Q: What are the two sequences?

A: The target is a putative pre-16S rRNA nuclease from Faecalibacter, possibly a single domain: MARIVAIDFGGKRTGVAATDEMQIIASPVDTIETSKLMDFFDKYLFTENVSDLVVGLPLHFNMQTNDIEIEIKKFIDKFSQKYPTIKIHRENEMFTSKMASQALVSGGMKKKKRQEKGILDKVSAVIILQSFLSHKL

The starting binder is a nanobody: QVQLVESGGGLVQAGGSLRLSCAASGSFSFIFNMGWYRQAPGKQRELVATIDTIGSTKYADSVKGRFTISRDNAKNTVYLQMNSLKPEDTAVYYCRHDILNGDDTVPYWGQGTQVTVSS

The two are predicted to dock like this:
Amino acid sequence: MARIVAIDFGGKRTGVAATDEMQIIASPVDTIETSKLMDFFDKYLFTENVSDLVVGLPLHFNMQTNDIEIEIKKFIDKFSQKYPTIKIHRENEMFTSKMASQALVSGGMKKKKRQEKGILDKVSAVIILQSFLSHKL
Amino acid sequence: QVQLVESGGGLVQAGGSLRLSCAASGSFSFIFNMGWYRQAPGKQRELVATIDTIGSTKYADSVKGRFTISRDNAKNTVYLQMNSLKPEDTAVYYCRHDILNGDDTVPYWGQGTQVTVSS
Repeated sequence: MARIVAIDFGGKRTGVAATDEMQIIASPVDTIETSKLMDFFDKYLFTENVSDLVVGLPLHFNMQTNDIEIEIKKFIDKFSQKYPTIKIHRENEMFTSKMASQALVSGGMKKKKRQEKGILDKVSAVIILQSFLSHKL
Repeated sequence: QVQLVESGGGLVQAGGSLRLSCAASGSFSFIFNMGWYRQAPGKQRELVATIDTIGSTKYADSVKGRFTISRDNAKNTVYLQMNSLKPEDTAVYYCRHDILNGDDTVPYWGQGTQVTVSS
């Protein structure tokens, strides 16, 4: 009876998604400046009952993901020290980014509106969380 | 504005089948969940089935094995195939799309379509 939270960790911005407490529906929550992500969780976890954090595992052919993965691991170390009861998971992002792009194309008339800052980060976080839920059953 | 249009309801004999559909039209950014709910007279609206962006589904226990939810992302349409219908499936069926539009997450509901299953 606790929420599962997922993040799409980016260098500048992090997308956040969460389930309801019955873990049925994954919904977008926010897009956060990555430097303020711990402050976000300090506030969010004060009011919300969370059992699991899912962090995307970025896999890209251009190998730039190695730099971001270092920052992800630093965040996970800080997070797990402060919130040791929350279980941390990694979810493969390779197909999630493709699905996010496809979902936005199918969602309406105006492509320009779907490209607003922060929307793609939220959509990617939702799809990461949906992918995790499909494994957990 | 977003509009949801349901079709496919009606009167059917027990053991029969119906296929409901619900198309979303309008301007929106992302539909992260589609689903079907139902409300029988004097009862609260209850979840029947949901399907998310990646095709993962969840069903109420009362309909598992008899109902199948699916979605067509190109048409922004959700379907409910209802087989082996029983009188207790009689209800108004509502589609729901959970939509992100800018910073807002808003559920949208259809008008509802009556499904009546006679003995």

Numbering is sequential along each chain. All structures and binding effects here are predicted, not measured.

Q: Where does the nanobody sit?

A: It covers target residues I24 to P28, mostly a strand, and helical surface including A103, K122, V123, V126 and Q130. Each mutant is compared with the parent, the best design so far.

Q: What does N33P+K58Y do?

A: Predicted binding is reduced. CDR1 residue 33 still meets target I25 and CDR2 residue 58 meets target I24, but the pose shifts, drawing binder F32 off target I25 and A26. Proline may constrain the loop awkwardly.

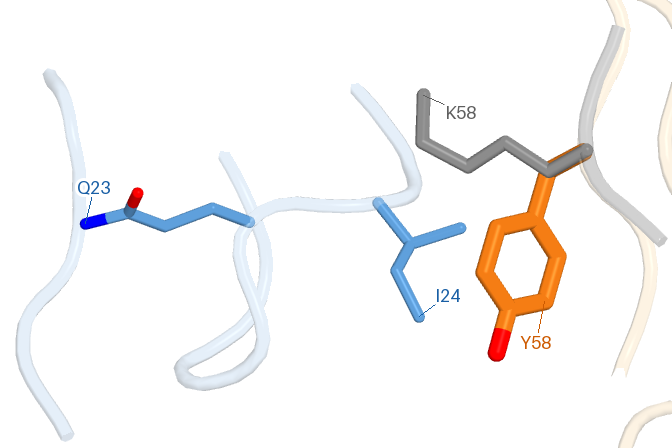
K58Y beside target Q23 and I24, with the old side chain gray, the new orange and the target blue. The close-ups each come from a single predicted structure, whose polar contacts are dashed; the discussion ignores those that don't recur across predictions.

Q: And F30Y+T53I?

A: The predicted loss is large, with no reliable pose. In the parent, CDR1's F30 rests against target A103, V123 and V126, while CDR2's T53 hydrogen-bonds to target Q130. Adding a hydroxyl to that greasy patch or removing threonine's could be costly.

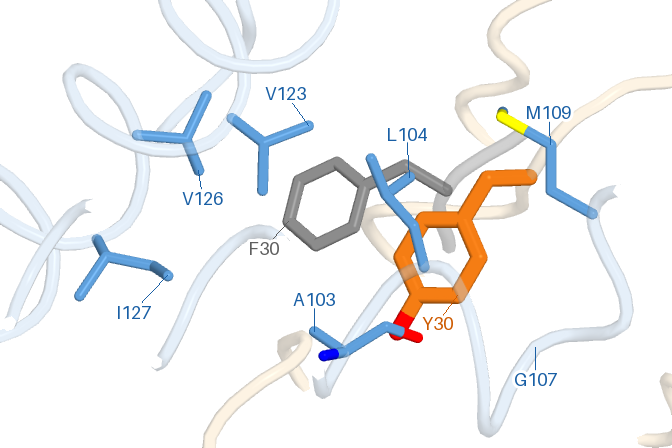
F30Y with target A103, V123 and V126.

Q: What about F30S+K58Q?

A: It comes out far behind in the prediction, again without a dependable pose. Serine probably cannot cover the hydrophobic surface under F30, though K58Q may contribute.

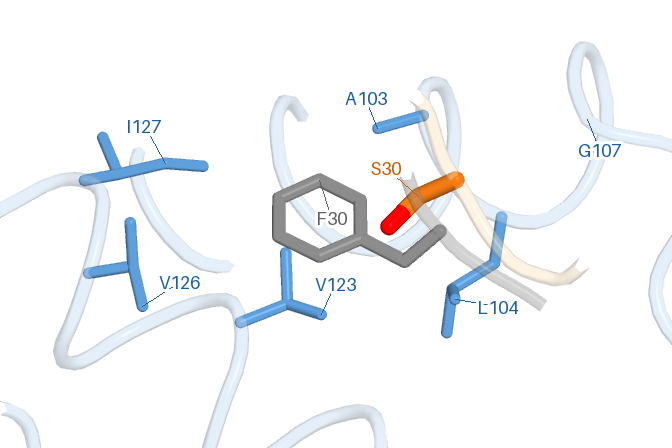
F30S with target A103, V123 and V126.

Q: How does K58W+D103E fare?

A: Predicted binding is essentially unchanged, so the parent stays. Tryptophan keeps the contact with target I24. In CDR3, residue 103 trades its salt bridge with target K122 for a backbone hydrogen bond.

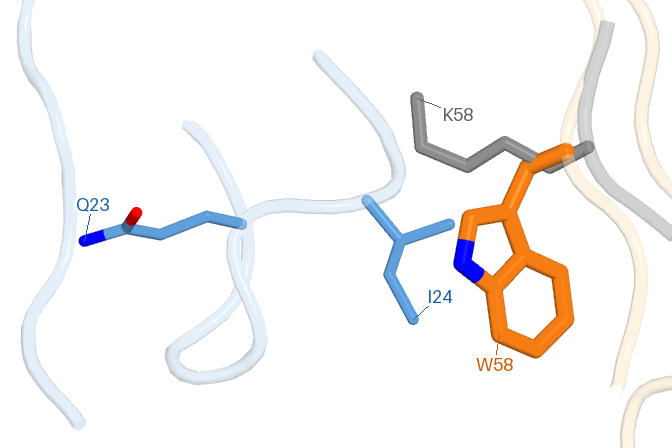
K58W beside target Q23 and I24.

Q: And S29L+M34R?

A: This is a predicted gain, and the mutant becomes the parent. In CDR1, S29 only grazes the target, whereas leucine nestles against target L104, M109 and I119. Binder L47 also reaches target I24. Residue 34 makes no steady contact either way, so the hydrophobic leucine is the likelier cause, though it is not isolated.

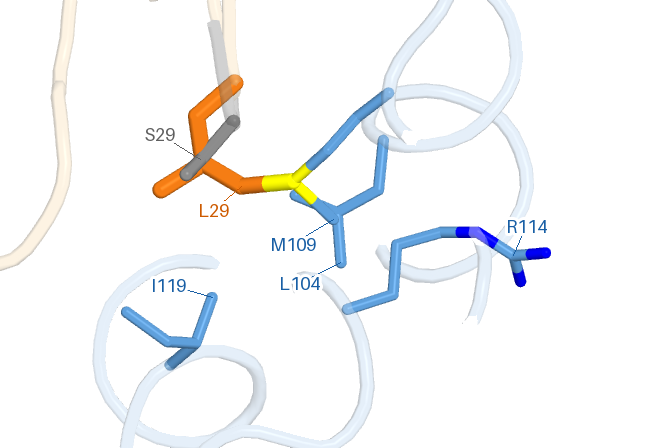
S29L among target L104, M109, R114 and I119.

Q: What follows from N33G+D52N?

A: The pair is predicted to destabilize the complex. Glycine gives up the contact with target I25 and may loosen CDR1. CDR2 residue 52 loses its charge but stays against target Q130.

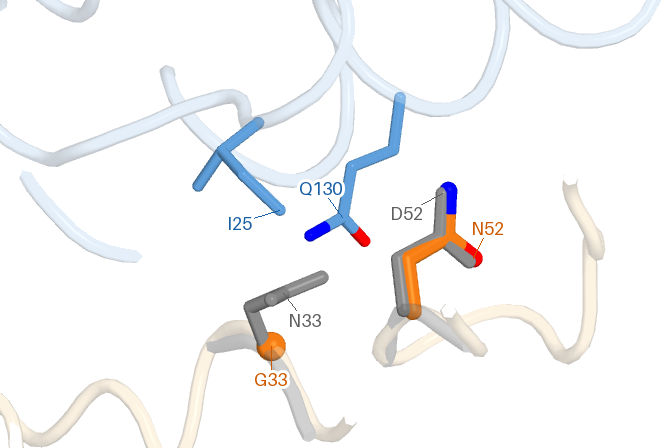
N33G and D52N with target I25 and Q130.

Q: What about F30E+F32Y?

A: Predicted binding is sharply reduced. Glutamate forms a salt bridge with target R114 but abandons target A103, V123 and V126, apparently a poor trade. Y32 keeps target S27, P28 and Q130 while losing I25 and A26.

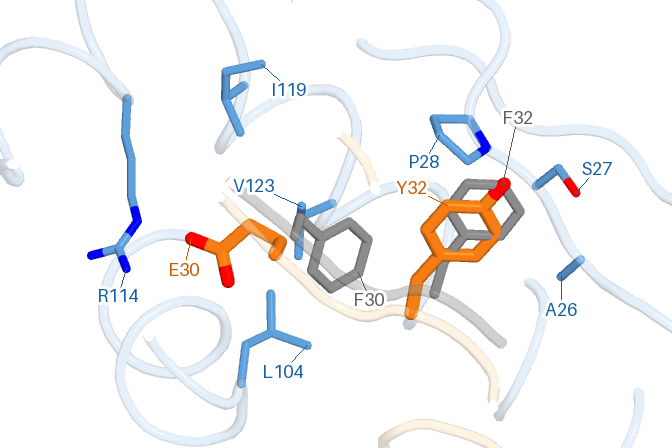
F30E and F32Y with target S27, P28, L104 and R114.

Q: And T50S+T53L?

A: The mutant comes out behind in the prediction. Serine loses a faint contact with target I24. L53 reaches target A103 and keeps the backbone hydrogen bond to target Q130, but cannot make threonine's side-chain bond. Binder F30 leaves target A103 and V126, perhaps crowded out.

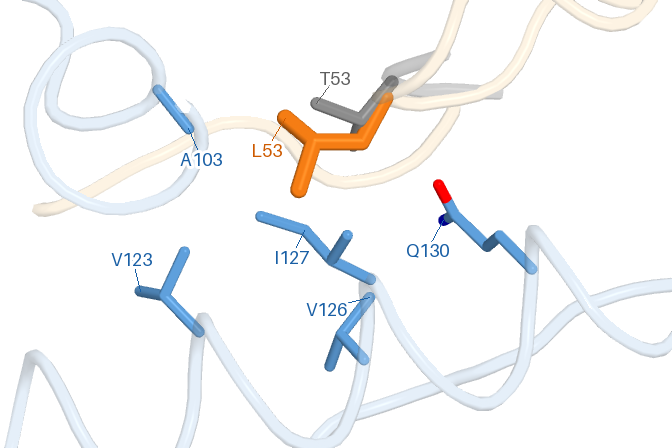
T53L with target A103, I127 and Q130.

Q: How does L29A+D52K do?

A: It brings a large predicted loss. Alanine seems too short, losing leucine's contacts with target L104, M109 and I119. K52 still meets target Q130, but its reversed charge may also matter.

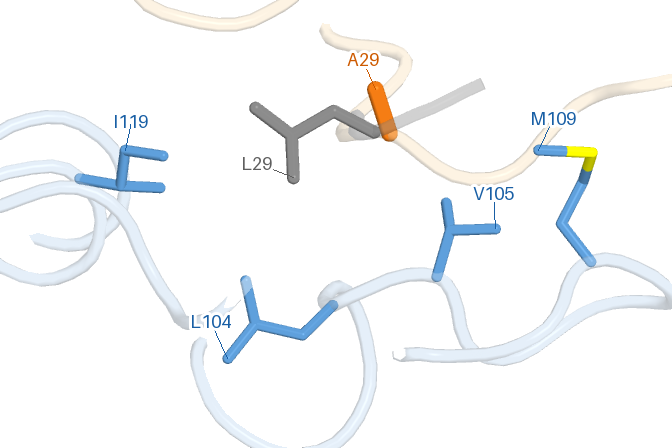
L29A with target L104, M109 and I119.

Q: And N33R+S56T?

A: Predicted binding falls steeply. R33 still touches target I25, and CDR2 residue 56 still only brushes target S134. However, binder L47 and K58 lose target I24, and binder L29 loses target L104. The long arginine may disturb the fit.

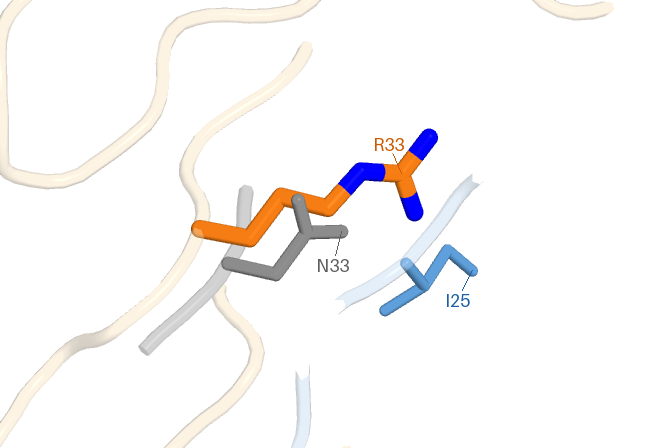
N33R beside target I25.

Q: What does N33F+D103S do?

A: It is predicted to destabilize the complex severely, and no trustworthy pose emerges. A ring may be too bulky beside target I25, and serine cannot form a salt bridge with target K122.

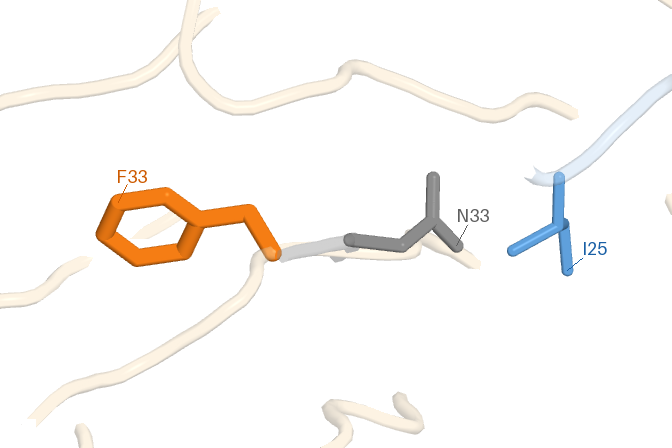
N33F beside target I25, with the mutant laid onto the parent's pose.

Q: What about D52E+S56A?

A: The prediction puts it far behind. E52 remains against target Q130, A56 skims target S134, and binder K58 gains a hydrogen bond to the backbone of target I24. These contacts do not explain the loss.

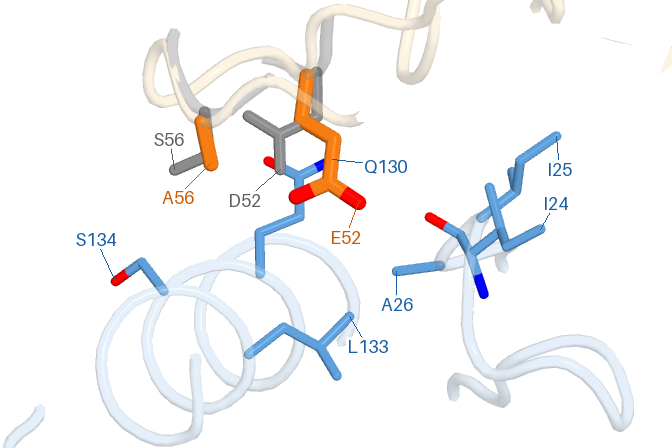
D52E and S56A with target I24, Q130 and S134.

Q: And F32Y+G102I?

A: Predicted binding stays about level, and the parent is kept. Y32 loses target I25 but retains A26, S27, P28 and Q130. CDR3's I102 makes only glancing contact, and the salt bridge to target K122 disappears. Tyrosine seems tolerated, which points to F30E in the earlier F30E+F32Y loss.

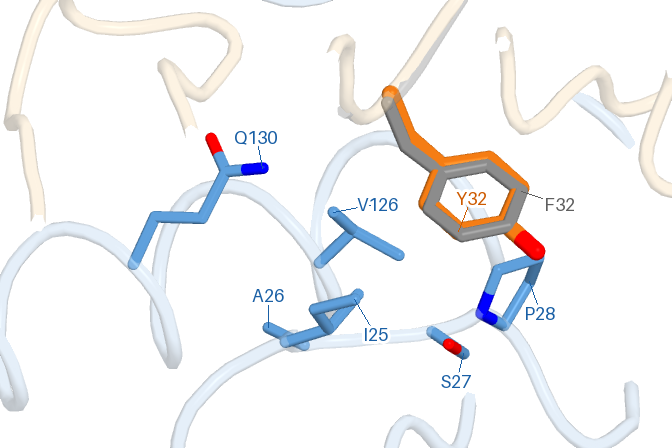
F32Y with target I25 to P28, V126 and Q130.

Q: How does F32N+K58S fare?

A: The result is a heavy predicted loss. Asparagine hydrogen-bonds to target S27 and the backbone of A26, but the ring's packing is gone. S58 scarcely reaches target I24, and CDR3 loses contacts with target P28 and K122. The new bonds apparently cannot replace the buried surface.

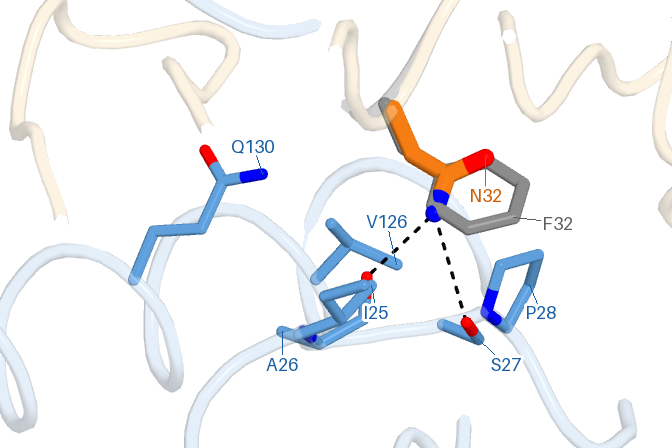
F32N with target A26, S27 and P28.

Q: What about K58Y+T105P?

A: Predicted binding is improved, making this the new parent. Y58 lies against target I24, and CDR3's P105 against target P28, the same partners as before. Binder D103 swaps its salt bridge for a backbone hydrogen bond to target K122, and binder F32 loses target I25. Tyrosine may cover the isoleucine better and proline may stiffen CDR3, but neither is isolated. The earlier N33P+K58Y loss now looks more attributable to N33P.

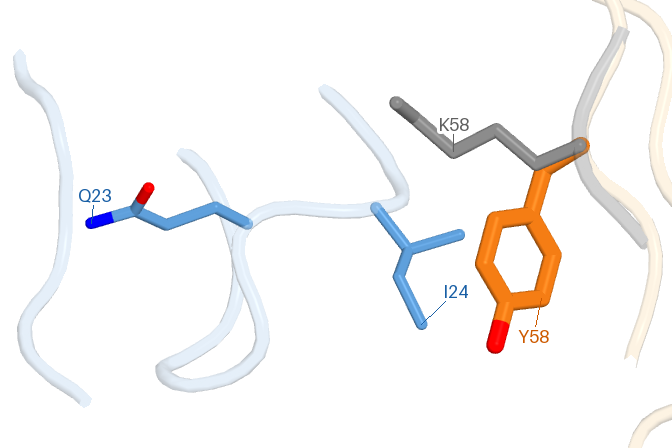
K58Y beside target Q23 and I24.

Q: And D52L+I99V?

A: This one falls behind in the prediction. L52 still meets target Q130, while binder I54 gains a backbone hydrogen bond to that glutamine and loses target S131. CDR3 residue 99 has no steady contact either way, so the cause is unclear.

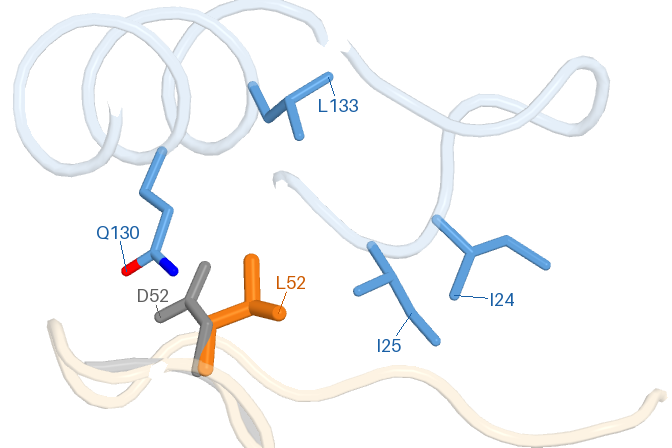
D52L with target I24, I25, Q130 and L133.

Q: What does F32H+Y58N do?

A: It gives a predicted loss. Histidine keeps target S27, P28 and Q130 and hydrogen-bonds to the backbone of target A26, but N58 hardly reaches target I24. Both edits reduce hydrophobic surface, which may be the cost.

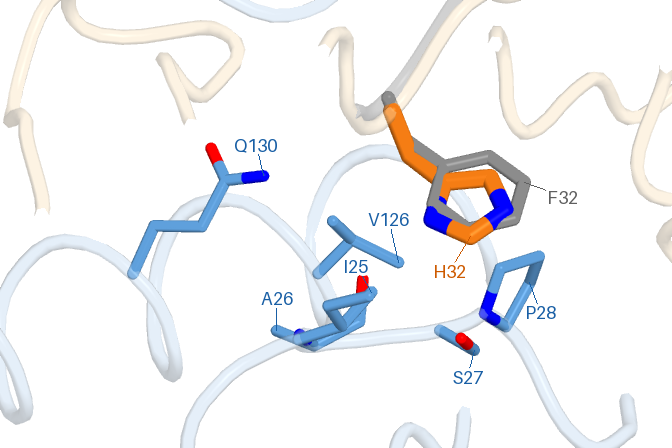
F32H with target A26, S27, P28 and Q130.

Q: Which design is best overall?

A: S29L+M34R+K58Y+T105P, which comes out far ahead of the start, with a confidently predicted interface: QVQLVESGGGLVQAGGSLRLSCAASGSFLFIFNRGWYRQAPGKQRELVATIDTIGSTYYADSVKGRFTISRDNAKNTVYLQMNSLKPEDTAVYYCRHDILNGDDPVPYWGQGTQVTVSS

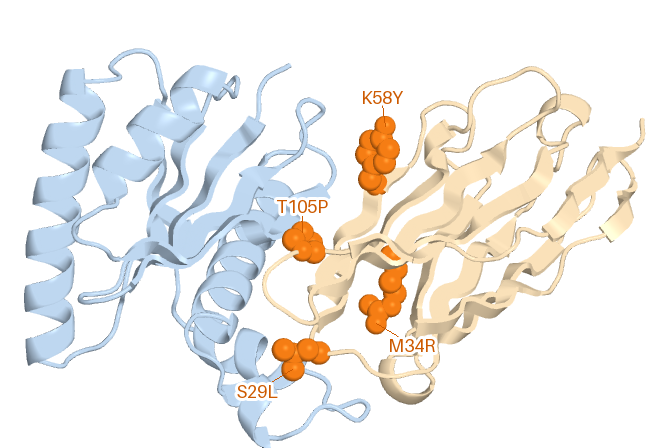
The final complex, with the target pale blue, the binder pale orange and the changed side chains as orange spheres.

Q: What does this target want from a binder?

A: The predictions favor hydrophobic coverage by CDR1: leucine at 29 near target L104 and I119, phenylalanine at 30 over target A103, V123 and V126, and phenylalanine or tyrosine at 32 along target A26 to P28. They also favor T53 hydrogen-bonding to target Q130, a large side chain such as tyrosine at 58 against target I24, and proline at 105 against target P28.

Binder N33 and D52 look best left alone, since every mutant changing either falls behind. The salt bridge to target K122 appears dispensable. The predictions argue against short side chains at 29 and 58, polar replacements at 30, and trading ring packing for hydrogen bonds at 32. Because the edits come in pairs, these preferences remain inferences.